The target is an iron-sulfur cluster biosynthesis family protein from Companilactobacillus.

Target sequence: MKLNIKPQAKEYLANKIPTKSNLLLTTTDGANNYANNSATCALVYSFQLIIINKPDSKFSIAVDNNAGYQIWMNPAEEYLFNDGLNLDFSHGSLVLSDNGGVMDSAVPVIDWRNLVK

Starting minibinder sequence: SFLVNIVHGVKRIVKELYEEKDKDGARRMRRFLSDLLSYVKDLYRRNPSELNYQLILAIEMEIRIANRIINN

The predicted pose of the binder on its target:
């Protein structure tokens, strides 16, 4: 699996995190239900990049990229991603897309370096 | 809502179709979802609500997964 990181997204990430950082590419589904479990929030997959200190064995799929990050994905979520993954930056947000189109137009970068067990 | 419940059921079925590599099931699901998408797009055109917009996005995602099953 390969993620093509566009130049503007590459600049954005370089300003937020060091090169060679460990990142998880994952959905926010399980993490975003503290305030509200509305059916609307459960309809649409939303994605996030999580900064971690060391690899998590649950995220065993390596995602090759052109920006030198160590990106990992959960095998259970692989079905959500098509070929031709792109990460771009537009209108102040990271935009994730694949060959099927835009998957998420506002992907947050979340820092869990002190919270991941 | 009725449409929300349908889409949640679809999500479960599409994941199973992917795990089983069921191309014929994925083709049938894609046909159903294409018809459902047309219906919800018409609802959205008449009433551009956040819910109808999210239904469109959710259905489009499931079609994308179905296409992956069919083509791989």
């Amino acid at each position: 699996m390969k993620l093509n990181i566009k130049p503007q997204a590459k600049e954005y990430l370089a300003n937020k995190i060091p090169t060679k950082s460990n990142l998880l590419l994952t959905t926010t589904d399980g993490a975003n239900n503290y305030a509200n479990n509305s059916a609307t929030c459960a309809l649409v997959y939303s994605f996030q990049l999580i900064i971690i200190n060391k690899p998590d064995s649950k995220f065993s799929i390596a995602v090759d990229n052109n920006a030198g990050y160590q990106i990992w994905m959960n095998p259970a979520e692989e079905y959500l991603f098509n070929d031709g993954l792109n990460l771009d930056f537009s209108h102040g947000s990271l935009v994730l897309s694949d060959n099927g189109g835009v998957m998420d137009s506002a992907v947050p970068v979340i820092d869990w370096r002190n919270l991941v067990k | 809502s009725f449409l929300v419940n349908i889409v949640h059921g679809v999500k479960r079925i599409v994941k199973e179709l992917y795990e089983e590599k069921d191309k014929d099931g994925a083709r049938r699901m894609r046909r159903f979802l294409s018809d459902l998408l047309s219906y919800v797009k018409d609802l959205y055109r008449r009433n551009p609500s956040e819910l109808n917009y999210q239904l469109i996005l959710a259905i489009e995602m499931e079609i994308r997964i179905a296409n992956r099953i069919i083509n791989n």

All structures and binding changes here come from a model's predictions for each mutant, not from measurements.

Binder L51, in helix 3, only grazes target L43. What does L51N do?

Result: The prediction hardly moves, and the parent stays. N51 makes no lasting target contact, suggesting that the leucine contributes little.

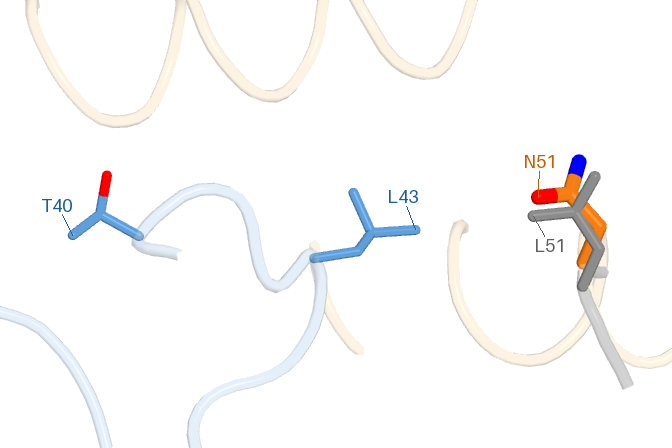
L51N near target T40 and L43, with the old side chain gray, the new one orange and target residues blue. These views use one predicted model apiece and draw its polar contacts as dashes; the discussion ignores those that don't recur across predictions.

Further along helix 3, A58 rests against target L43, and M61 against target Y45 and L80. How does L51Y+A58L+M61R fare?

Result: It comes out far behind in the prediction, with no reliable placement on the target. Leucine may crowd position 58, or arginine may bring charge into a hydrophobic site, but the effects cannot be separated.

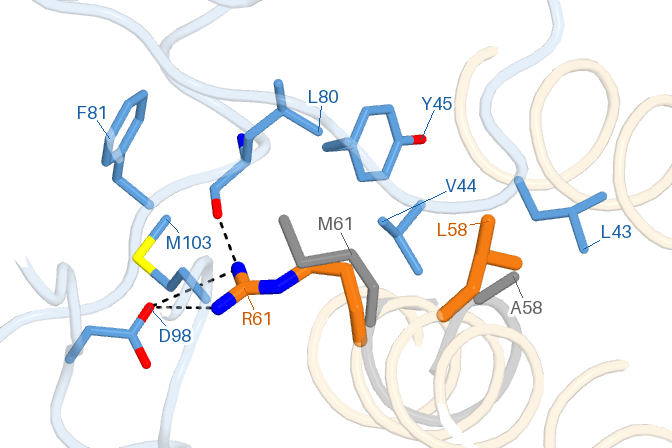
A58L and M61R near target L43, Y45 and L80.

Binder R64 forms a salt bridge with target D98 and lies against target G100, hydrogen-bonding to its backbone. What follows from R64Q?

Result: The mutant is less likely to bind, by the model. Q64 still touches G100 but loses the salt bridge and hydrogen bond, while binder R68 rearranges its contacts. Glutamine, shorter and uncharged, seems a poorer partner for this acidic loop.

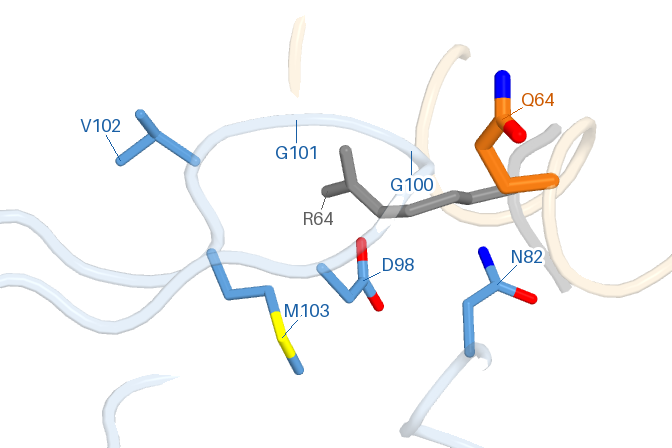
R64Q near target D98 and G100.

Binder Q54 touches target V44. What if it changes along with M61 and R64, in Q54W+M61Q+R64F?

Result: This mutant falls behind in the prediction. W54 keeps V44, and Q61 hydrogen-bonds to the target's Y45 backbone but leaves L80. F64 lies against D98 and G100 without arginine's polar bonds. Either loss could contribute.

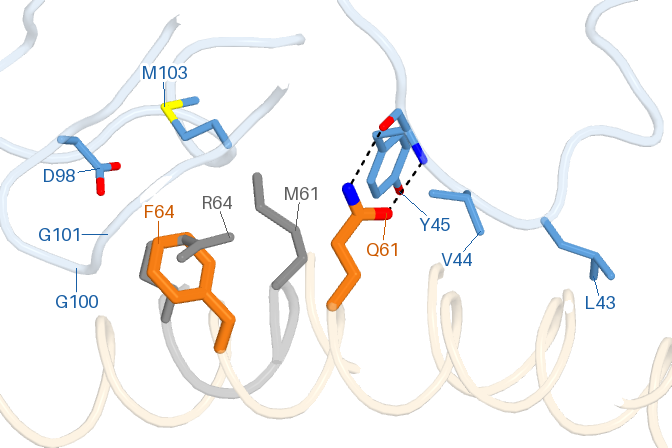
M61Q and R64F near target Y45, D98 and G100.

In helix 1, K11 touches target L43 and hydrogen-bonds to its backbone. Binder Y18 and I65 both lean on target Y79. How does K11I+Y18M+I65W compare with the parent?

Result: By the model, binding is far less likely, and the binder's position is uncertain. Isoleucine cannot make lysine's hydrogen bond, and the fit around Y79 may suffer too, but this mutant singles out no cause.

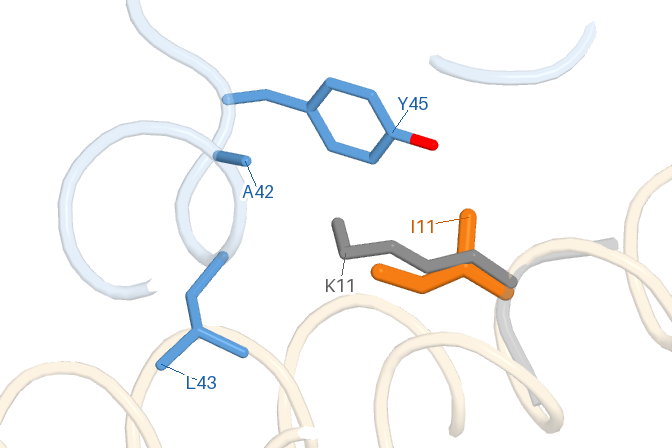
K11I, laid onto the parent's pose, near target A42, L43 and Y45.

What about Y18M alone, replacing the binder ring that meets target Y79?

Result: It too lands far behind in the prediction, without a dependable pose. This mutation could account for the triple mutant's drop by itself. A flexible methionine probably cannot replace tyrosine's broad, flat surface.

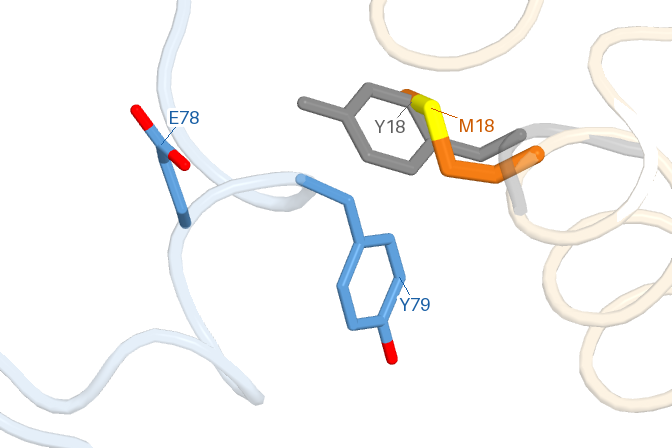
Y18M near target E78 and Y79.

K11E reverses the charge of the binder residue that bonds to the target's L43 backbone. What happens?

Result: The model rates it less likely to bind. E11 merely brushes target L43 and Y45. The likely reason is that lysine can donate a hydrogen bond to a backbone carbonyl, whereas charged glutamate cannot.

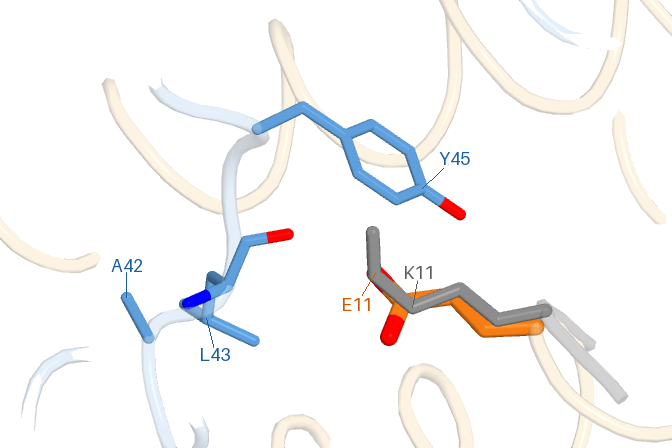
K11E near target A42, L43 and Y45.

Like Y18, binder K15 contacts target Y79. Binder R68 touches target N82 and hydrogen-bonds to the backbone of E78 and F81. Where does K15W+Y18R+R68K land?

Result: Far behind in the prediction, with no trustworthy pose. Losing Y18 again is a plausible cause, though the other mutations may share in it.

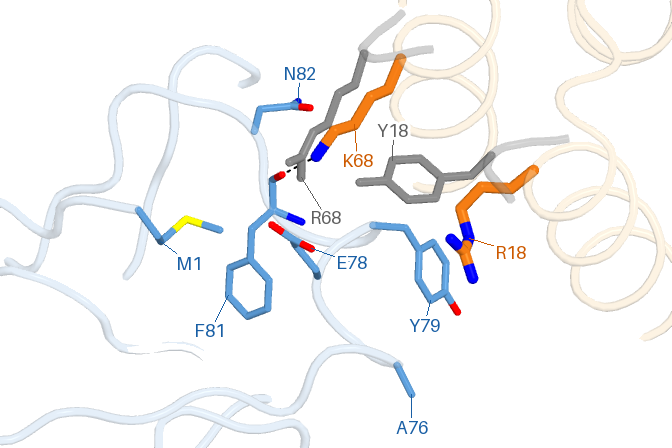
Y18R and R68K near target E78, Y79, F81 and N82.

Binder H8, in helix 1, sits against target L43. What does H8F change?

Result: The mutant is about level in the prediction, so the starting design remains the parent. F8 touches target A42 as well as L43, but the added contact brings no clear benefit.

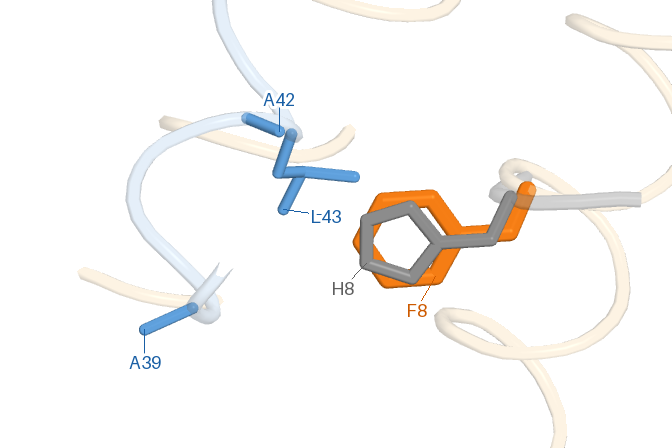
H8F near target A42 and L43.

Binder A58 meets target L43 with just a methyl group. How does A58T do?

Result: It comes out ahead in the prediction and becomes the parent. T58 keeps the contact and hydrogen-bonds to the L43 backbone. Binder K11 and E62 gain hydrogen bonds to target A42 and Y45 respectively, although R64 loses its salt bridge. Threonine probably suits this spot by supplying a hydroxyl with little extra bulk.

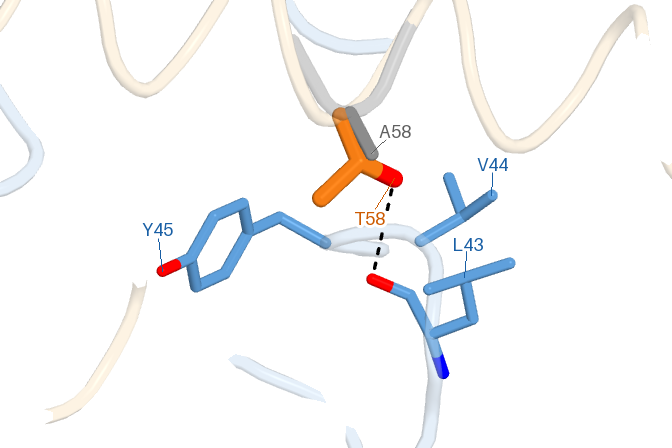
A58T near target L43, V44 and Y45.

With T58 in place, binder Y18 still rests on target Y79. What does Y18M do now?

Result: The mutant is much less likely to bind, by the model. This time M18 is seen touching Y79, while binder R68 loses a hydrogen bond to that residue's backbone. Contact alone appears insufficient, and the ring's shape may be what counts.

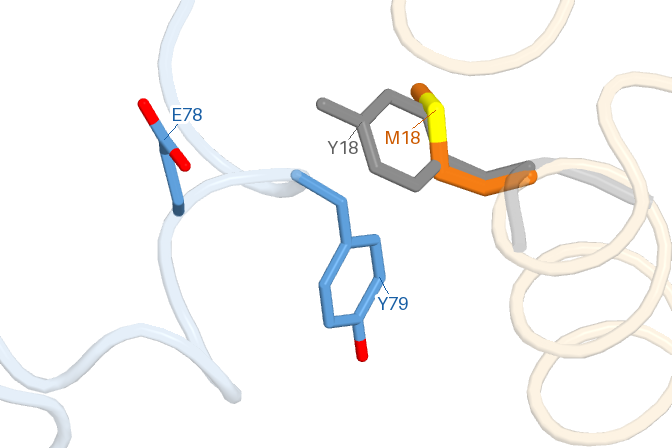
Y18M near target E78 and Y79.

In this parent, H8 touches target C41 and L43. K11 hydrogen-bonds to the target backbone at A42 and L43, and R64 does so at G100 and V102. What comes of H8V+K11M+R64H?

Result: The prediction puts it far behind and finds no convincing pose. Removing both long, positive hydrogen-bond donors may explain this, in keeping with K11E and R64Q, but no mutation is isolated here.

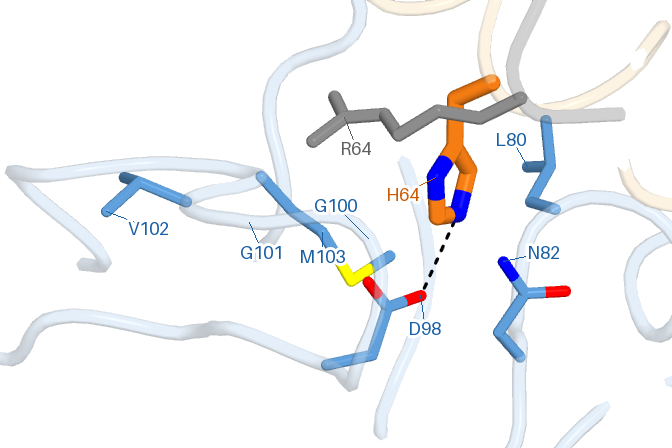
R64H near target D98, G100 and V102.

Binder M61 lies against target Y45 and L80. How does M61F fare?

Result: Binding is more likely, by the model, and this mutant is the new parent. F61 keeps both neighbors and reaches target M103, while binder R64 regains its salt bridge with D98. The ring probably fills this hydrophobic site more fully.

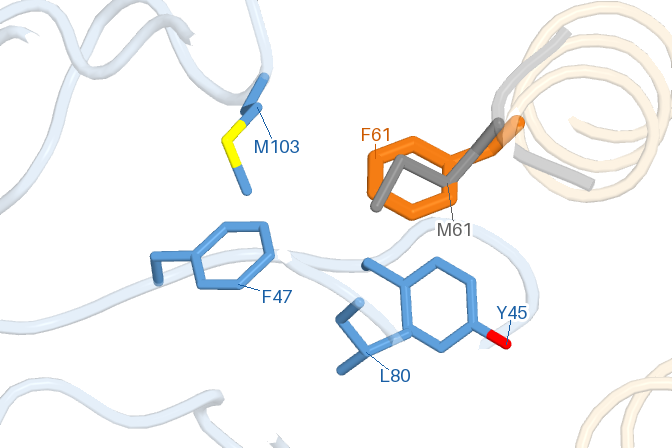
M61F near target Y45, F47, L80 and M103.

Next door, binder E62 lies against target Y45 and hydrogen-bonds to it. What is the effect of E62W?

Result: It trails the parent in the prediction. W62 contacts target S46 and L80 instead, and the binder shifts, taking its V7 and H8 off target L43. The large ring seems to gain its contacts at the expense of helix 1.

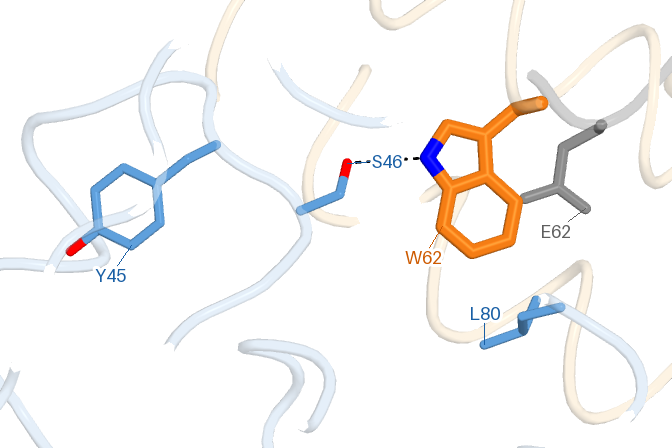
E62W near target Y45, S46 and L80.

Binder I65 presses on target Y79 from helix 3. What does I65T do?

Result: The model makes this mutant far less likely to bind. T65 scarcely reaches Y79, and binder E62 no longer packs against target Y45. Threonine is branched like isoleucine but probably too small and polar to cover the tyrosine.

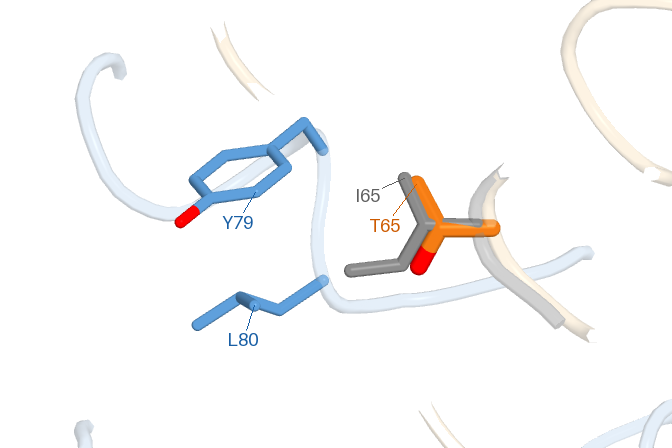
I65T near target Y79 and L80.

Binder K15 now hydrogen-bonds to the target's A76 backbone as well as touching Y79. How does K15P compare?

Result: It roughly ties in the prediction, and the parent is kept. P15 retains Y79 but not the hydrogen bond, and binder H8 and K11 lose contacts. Proline also tends to disturb helices, so the contacts do not explain the tie.

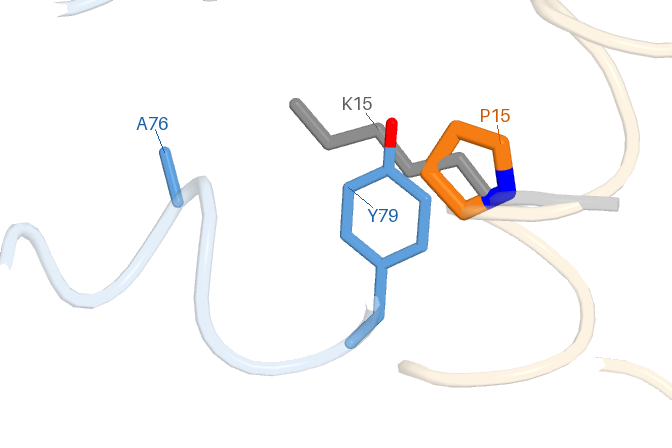
K15P near target A76 and Y79.

In the parent, H8 touches target C41 and L43, hydrogen-bonding to the C41 backbone. K15 meets target A76 and Y79, and R68 touches target N82 and bonds to the backbone of E78, Y79 and F81. What does H8F+K15P+R68N give?

Result: The mutant pulls ahead in the prediction and is kept. F8 covers C41, A42 and L43, P15 stays on Y79, and N68 trades the backbone bonds for a hydrogen bond to N82. H8F and K15P each made little difference alone, but R68N is never tested singly, so the gain can only be credited to the combination.

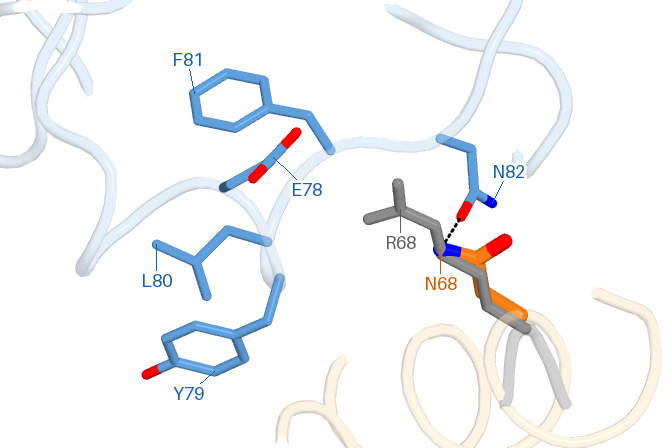
R68N near target E78, Y79, F81 and N82.

The best design is therefore H8F+K15P+A58T+M61F+R68N. It comes out far ahead of the start in the prediction, with a confidently modelled interface.

Final sequence: SFLVNIVFGVKRIVPELYEEKDKDGARRMRRFLSDLLSYVKDLYRRNPSELNYQLILTIEFEIRIANNIINN

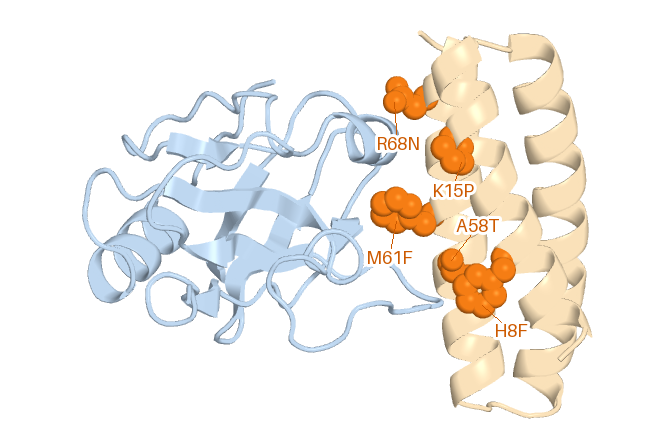
The final complex, with the target pale blue, the binder pale orange and the mutated side chains as orange spheres.

The predictions favor a binder that holds target L43 and Y79 between helices 1 and 3. Around L43, they favor nonpolar cover together with hydrogen-bond donors to its backbone: lysine at binder position 11 and a compact threonine at 58. Against Y79, they favor tyrosine at 18 and isoleucine at 65. Phenylalanine at 61 suits the hydrophobic site formed by target Y45, F47, L80 and M103, with glutamate at 62 bonding to Y45 and arginine at 64 facing target D98 and G100.

Binder positions 8, 15 and 51 appear more tolerant, and asparagine at 68 is supported only in combination with F8 and P15. The model's results argue against methionine at 18, threonine at 65, a negative charge at 11, tryptophan's bulk at 62, and giving up the arginine at 64.